# A minibinder against an archaeal PPC domain-containing protein

A tryptophan on one of the target's strands is the landmark of this site, and the starting binder gathers side chains from two helices around it. The target is a PPC domain-containing protein from Archaea, possibly a single domain of it, and the binder has 64 residues.

Target sequence: MPAKKIDSMLIKEKIPVKILTLILDEGDDVMTCIKLGMQQNNIREAKVEDIEGFLLKGAINCMEGHKYKRIEVENIELLRASGNFKFGGEDLWGNLNIFTAGRKPISGTLHKGIAKDGLTIKLKFVP

Starting binder: NKIIKLYSEDDEEPILEFSEEIIEEFGEKFIKQFIFYVLAKYDPEELKEKIEELFEEFVKIFLN

Structure prediction before any mutation:
């Protein structure tokens, strides 16, 4: 059975992944724009690839054990994001986990986010 | 009986409760994921009347 290991053989195909880039305007609701962007491009499931820019205002859910705290923020820069979004029918399910800049960074799940002009969100998906 | 309770930081009363039967059926990780998703979209006050419907929909989407 000399060739079994070189049938590694398993030709690893590159999975096609595409990026949807959302550039938001001042006052846009972040979660609404994610939903609309996915709908307009017929995307049923996506993962957050990147985020850059500022929230004009928002609320962040921070969880510690079985307790949550909702922290309101204004004019705050977002450094990193993660999350997954999936449609069930016409309803978008998912969460946007964010990490903010500043002396006291906030890490949590965005509940409500209003964009500053130019807030950019990249979503990756498999067409 | 084992129960998952979710609290607001400032409240002594739980916002949501999940029974031992639900925790055994779906697992603690799945229940916590559900909690994160609904709190991203809803205020806790809205959840009392919607939670069962939302959980059924979440199960349909994420376990099928």
């Amino acid at each position: 059975m000399p060739a079994k290991k070189i049938d590694s053989m398993l030709i690893k195909e590159k999975i096609p992944v595409k990026i949807l880039t959302l550039i938001l305007d001042e006052g846009d609701d972040v979660m609404t724009c994610i939903k609309l962007g996915m709908q307009q491009n017929n995307i049923r499931e996506a993962k957050v690839e990147d985020i850059e820019g500022f929230l004009l205002k928002g609320a962040i859910n921070c969880m510690e054990g079985h307790k949550y705290k909702r922290i309101e923020v204004e004019n705050i820069e977002l450094l990193r994001a993660s999350g997954n979004f999936k449609f069930g029918g016409e309803d978008l399910w998912g969460n946007l986990n964010i990490f903010t800049a500043g002396r006291k960074p906030i890490s949590g799940t965005l509940h409500k986010g209003i964009a500053k002009d130019g807030l950019t969100i990249k979503l990756k998906f498999v067409p | 009986n084992k129960i998952i309770k979710l609290y607001s930081e400032d409240d002594e009363e739980p916002i949501l409760e999940f029974s031992e039967e639900i925790i055994e059926e779906f697992g603690e990780k799945f229940i916590k994921q559900f909690i994160f998703y609904v709190l991203a979209k809803y205020d806790p006050e809205e959840l009392k009347e919607k939670i069962e419907e939302l959980f059924e929909e979440f199960v349909k989407i994420f376990l099928n």

Besides surrounding that tryptophan, W93, the binder pairs its first strand and the following loop with target H66 and Y68, and lays its second helix across target M63 and H111. Every structure here, and every gain, loss or lack of change, is estimated by computation rather than measured.

## Around target Y68 and H111

The first mutant, I15->V, leaves the modelled interface about level with the starting design, which remains the baseline. I15, on the binder's second strand, rests against target Y68. The valine version cannot be placed reliably, so contacts do not explain the result.

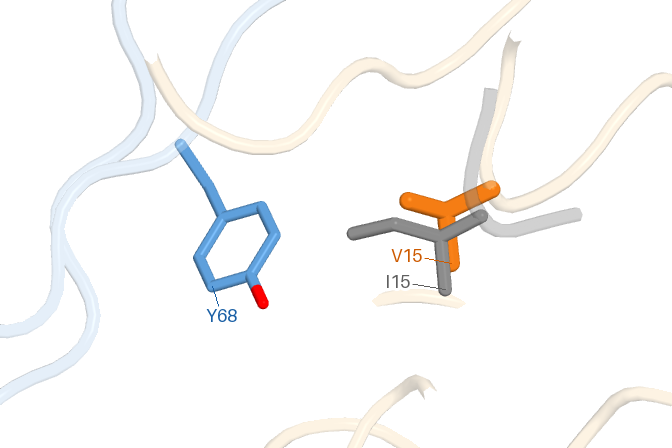
I15->V beside target Y68, with the old side chain in gray, the new one in orange and the target residue in blue. Throughout, dashed lines are the polar contacts of just the one model drawn; the text follows the consensus of the predictions, so the two can differ.

With Y7->L and K41->M, the modelled interface deteriorates. In the baseline, binder Y7 makes backbone hydrogen bonds with target H66 and Y68, while binder K41 only grazes target L92 and H111. The mutant has no dependable pose, and neither mutation can be singled out.

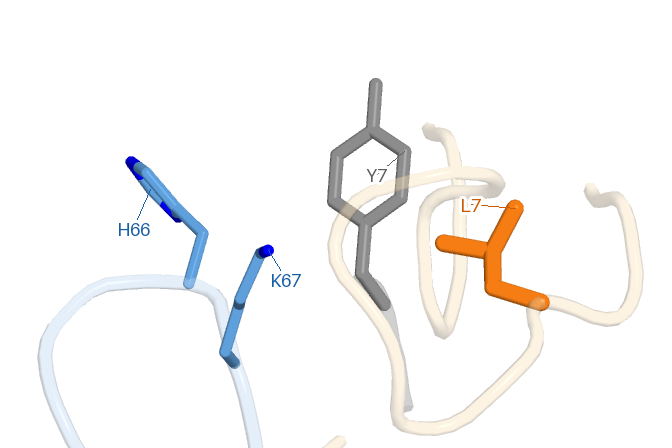
Y7->L, laid onto the earlier design's pose, with target H66 and K67.

S8->K improves the modelled interface and enters the baseline. The loop serine hardly reaches target K67 and Y68, whereas lysine lies against Y68, plausibly because its long aliphatic stem can cover part of the ring. Elsewhere, binder F34 meets target W93 and binder P44 leaves Y68.

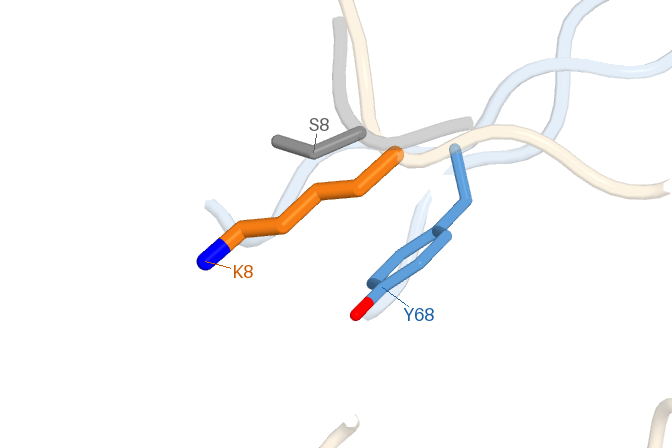
S8->K next to target Y68.

Combining K8->N with A40->G makes the modelled interface deteriorate, and the mutant's placement is uncertain. Asparagine may be too short to keep the contact with target Y68. Glycine may also loosen the second helix where the backbone of binder A40 bonds to target H111.

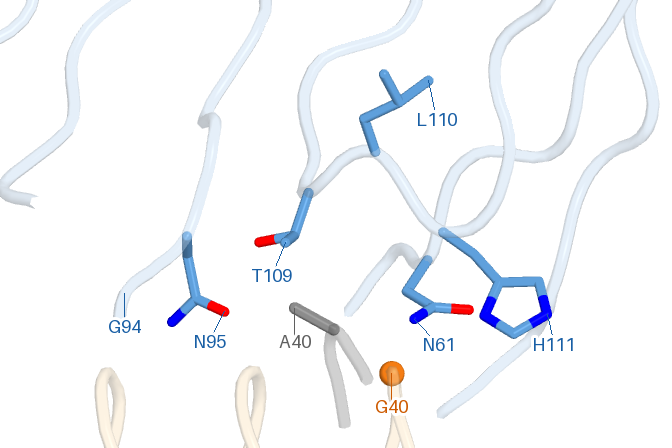
A40->G among target N61, G94, N95, T109, L110 and H111.

## Target M63 and the loop at G65 and H66

K32->R makes no appreciable difference to the modelled interface and is not kept. At this stage the lysine, on the binder's second helix, has no lasting partner on the target. Arginine reaches the backbone of target G65, but that hydrogen bond brings no evident benefit.

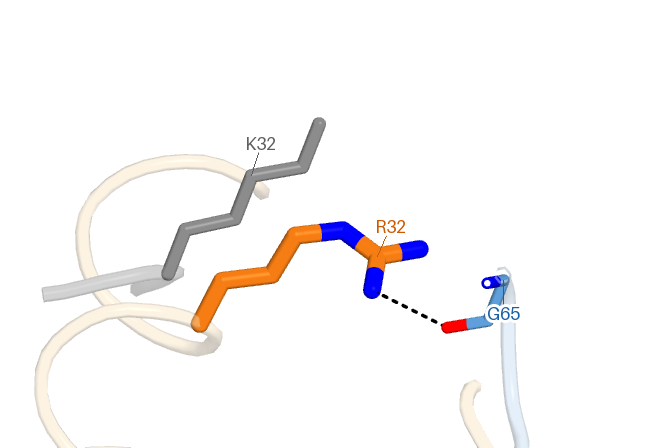
K32->R near target G65.

The modelled interface improves with K5->R and L6->F, and both are carried forward. Binder position 5 only brushes target H66 with either side chain. F6 keeps the leucine's contact with target M63 and extends to H66, which suggests a useful role for the broader ring, although it is not tested alone.

Nearby, binder I4 gains contact with target H66, binder K32 with target M63, and the backbone of binder Q33 bonds to target N95. Binder F34 leaves target W93, and binder Y37 leaves target G94 and N95.

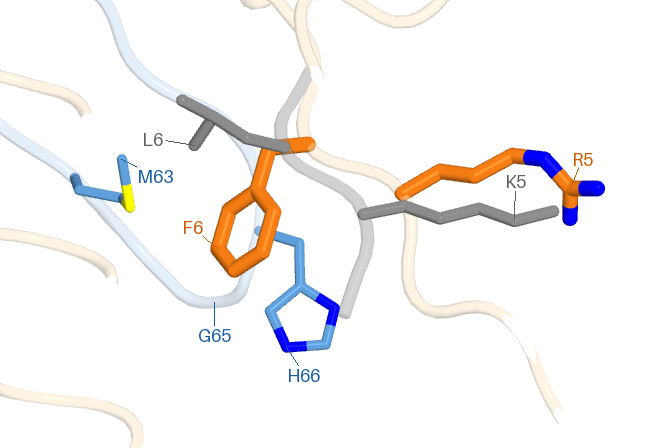
L6->F and K5->R with target M63, G65 and H66.

## From target H111 to W93

After A40->S, the modelled interface is essentially unchanged, so alanine stays. In this baseline A40 is only just in touch with target H111. The mutant restores backbone hydrogen bonds from binder position 40 to H111 and from binder L39 to target R70, with no clear payoff.

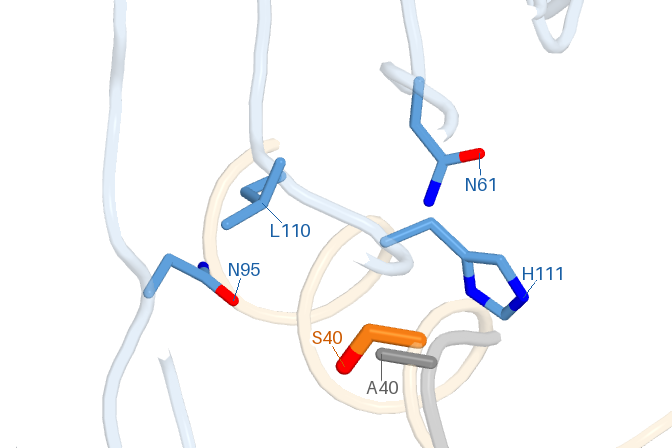
A40->S with target N61, N95, L110 and H111.

I15->V together with F58->Y improves the modelled interface greatly, and this mutant becomes the baseline. Binder V15 still touches target Y68, and Y58, on the binder's third helix, still lies against target W93. The gains are on the second helix: Q33 bonds to target T109, Y37 returns to target G94, and K41 bonds to the backbone of target L92. Binder F36 loses contact with target C62.

Since I15->V alone is neutral in the starting design, the tyrosine may be the larger contributor, its hydroxyl perhaps shifting how the helices sit. The background has changed, however, and a joint effect remains possible.

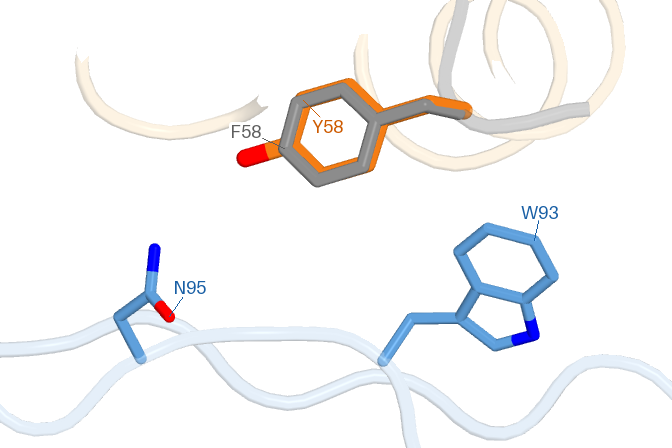
F58->Y beside target W93 and N95.

Under Y37->V and I61->V, the modelled interface deteriorates sharply. Both valines keep their predecessors' partners, including target W93, and V37 adds target N95 while V61 adds target G88. Binder L39 and A40 gain backbone hydrogen bonds, but binder V15 leaves target Y68 and binder K32 leaves target M63 and G65. One reading is that the smaller side chains let the binder tilt away from the paired strand.

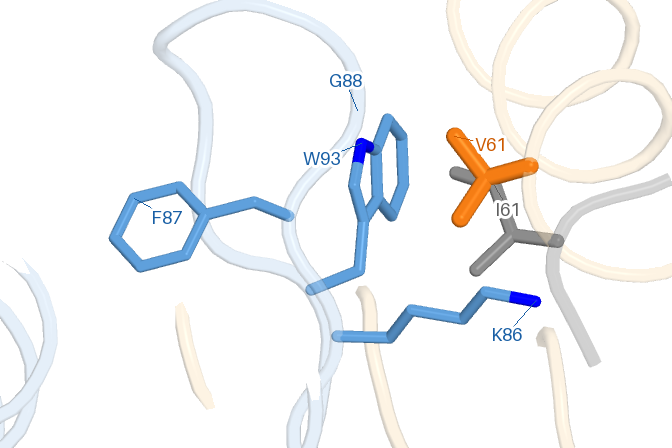
I61->V with target K86, F87, G88 and W93.

## The paired strand and the second helix

The mutant carrying Y7->L and E9->I shows a large deterioration of the modelled interface. In the baseline, both binder positions make backbone bonds with target Y68, and E9 also leans on target K69. Such bonds need no particular side chain, but side chains influence backbone shape, so the pairing may be disturbed. No trustworthy pose is available to confirm this.

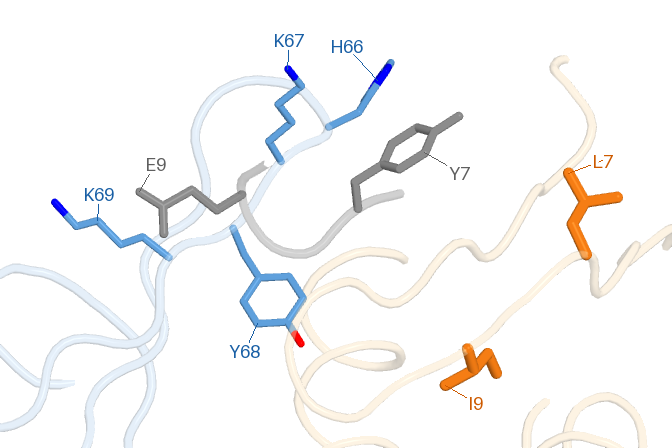
E9->I and Y7->L, laid onto the earlier design's pose, with target H66, K67, Y68 and K69.

When K32->Y accompanies F36->N, the modelled interface deteriorates. Binder Y32 preserves the lysine's contacts with target M63 and G65. Binder F36 spans target N61, M63, Y68 and T109, whereas the small, polar asparagine merely skims M63, N95 and T109. Lost packing is a likely cause, though binder Q33 also gives up contacts with target N95, and binder V15 leaves Y68. Backbone bonds regained at binder L39 and A40 do not compensate.

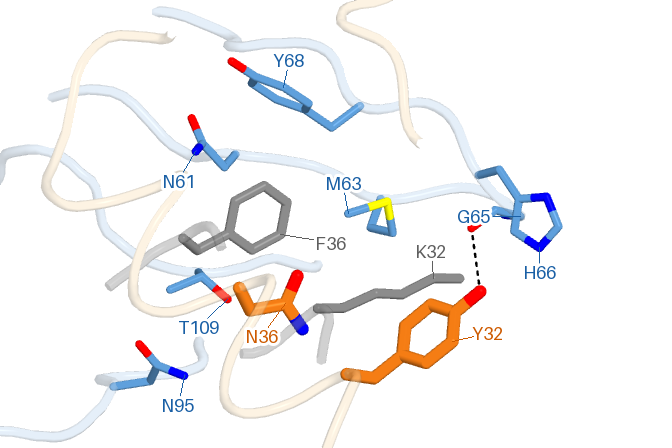
F36->N and K32->Y with target N61, M63, G65, H66, Y68, N95 and T109.

R5->T with F36->L causes the modelled interface to deteriorate severely. Binder position 5 stays at the fringe of target H66. Leucine retains target N61, M63 and T109 but misses Y68, which binder V15 also loses. Hydrophobicity alone may therefore be insufficient at position 36, although neither replacement there is tested on its own.

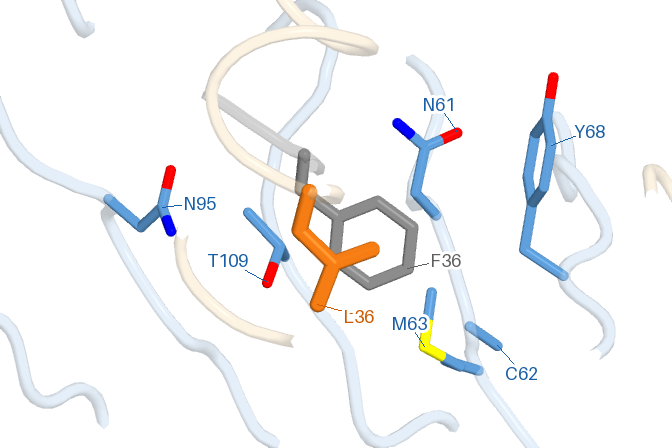
F36->L among target N61, C62, M63, Y68, N95 and T109.

## The third helix at target K86 and W93

The modelled interface deteriorates with V15->F and F62->V. Binder F15 maintains contact with target Y68. Binder F62 covers target N84, K86, W93 and G94, while valine scarcely reaches K86 and W93. Binder Y37 also loses target G94, and binder K41 loses its bond to target L92.

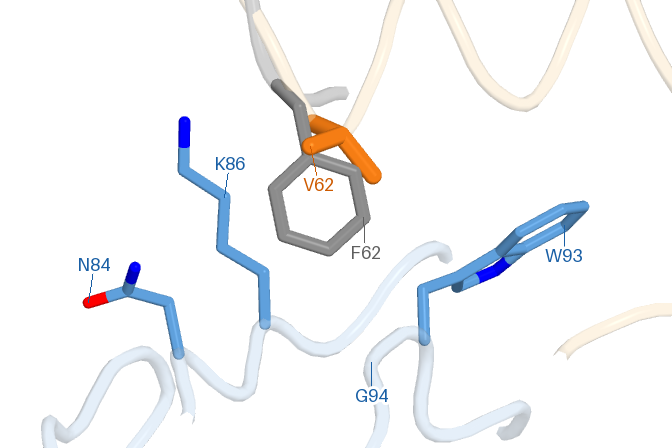
F62->V with target N84, K86, W93 and G94.

F62->L on its own holds the modelled interface about steady and is not adopted. Of the phenylalanine's partners, leucine keeps only target W93, while binder I61 picks up target G88. Firm contact with W93 may thus matter more here than an aromatic ring, which also fits the valine mutant.

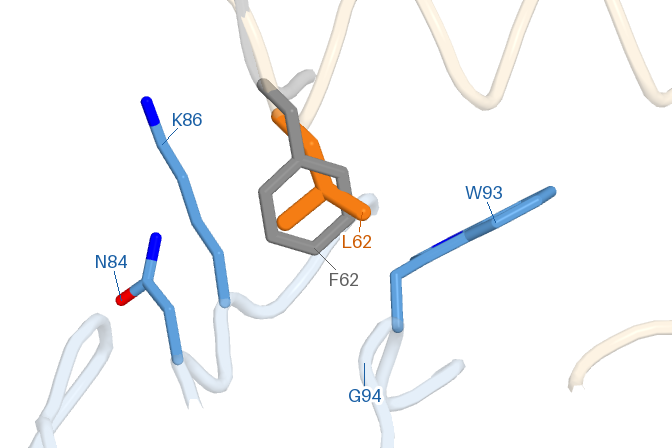
F62->L with target N84, K86, W93 and G94.

## The strand edge from target H66 to R70

With K8->R and E9->G, the modelled interface deteriorates steeply. Binder R8 still lies on target Y68, and the close approach of like charges between binder K8 and target R70 is gone. Binder G9 keeps the backbone bond to Y68 but has no side chain to lay against target K69, and may make the loop too flexible. Binder V15 and Q33 lose contacts too, and the two mutations' effects cannot be separated.

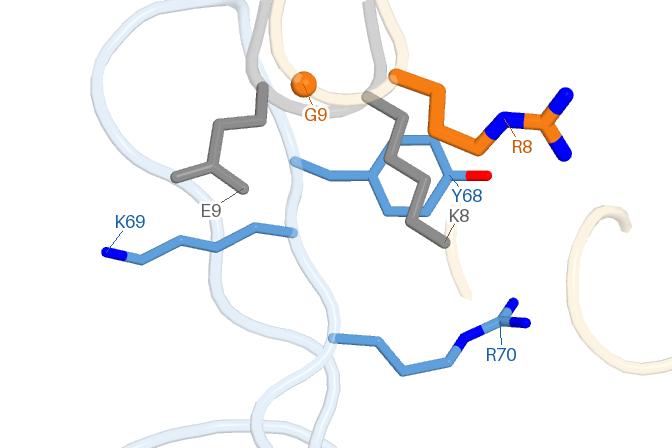
E9->G and K8->R with target Y68, K69 and R70.

The single mutation Y7->E brings a major deterioration of the modelled interface, and no reliable pose emerges. The tyrosine's bonds to target H66 and Y68 run through its backbone, so they do not directly explain this. An aromatic residue suited to strands may hold that backbone in place, consistent with both mutants containing Y7->L.

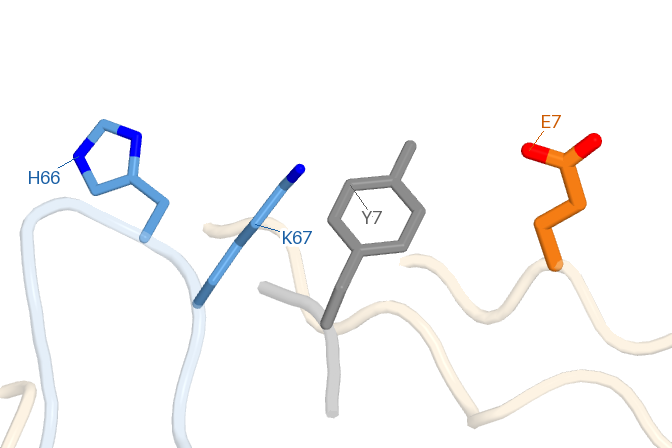
Y7->E, laid onto the earlier design's pose, with target H66 and K67.

## The whole interface

The best design is the baseline established by I15->V and F58->Y, which also carries K5->R, L6->F and S8->K. Its modelled interface is greatly improved over the start and is predicted with confidence.

Final binder: NKIIRFYKEDDEEPVLEFSEEIIEEFGEKFIKQFIFYVLAKYDPEELKEKIEELFEEYVKIFLN

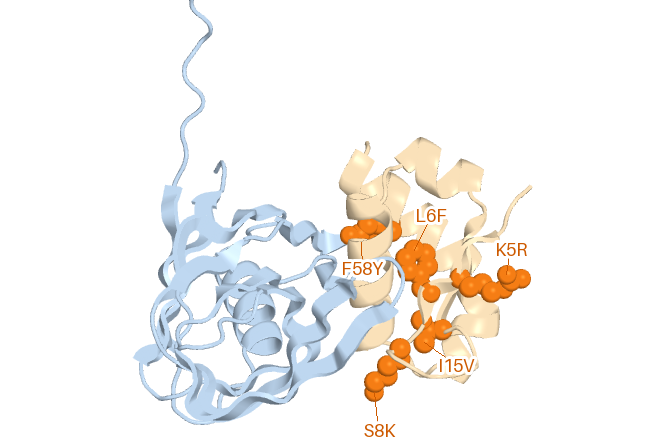
The final complex, with the target in pale blue, the binder in pale orange and side chains that differ from the start as orange spheres.

Along the target's strand edge, the predictions favor backbone pairing from binder Y7 and E9 to target H66 and Y68. Around that pairing they favor phenylalanine at binder position 6 against target M63 and H66, and a long lysine at 8 and a modest aliphatic residue at 15 against Y68. On the second helix, they favor an aromatic ring at 36 bridging target M63, Y68 and T109, with polar Q33 and K41 supplying hydrogen bonds.

Around target W93, the favored arrangement is a cluster of substantial side chains: binder Y37, L54, E57, Y58 and I61, with phenylalanine or leucine at 62. The predictions argue against glutamate at 7. Less directly, because the evidence comes from paired mutations, they discourage leucine at 7, isoleucine or glycine at 9, glycine at 40, smaller residues at 36, and valine at 37, 61 or 62. Extra hydrogen bonds from positions 32 or 40 offer no clear predicted gain by themselves.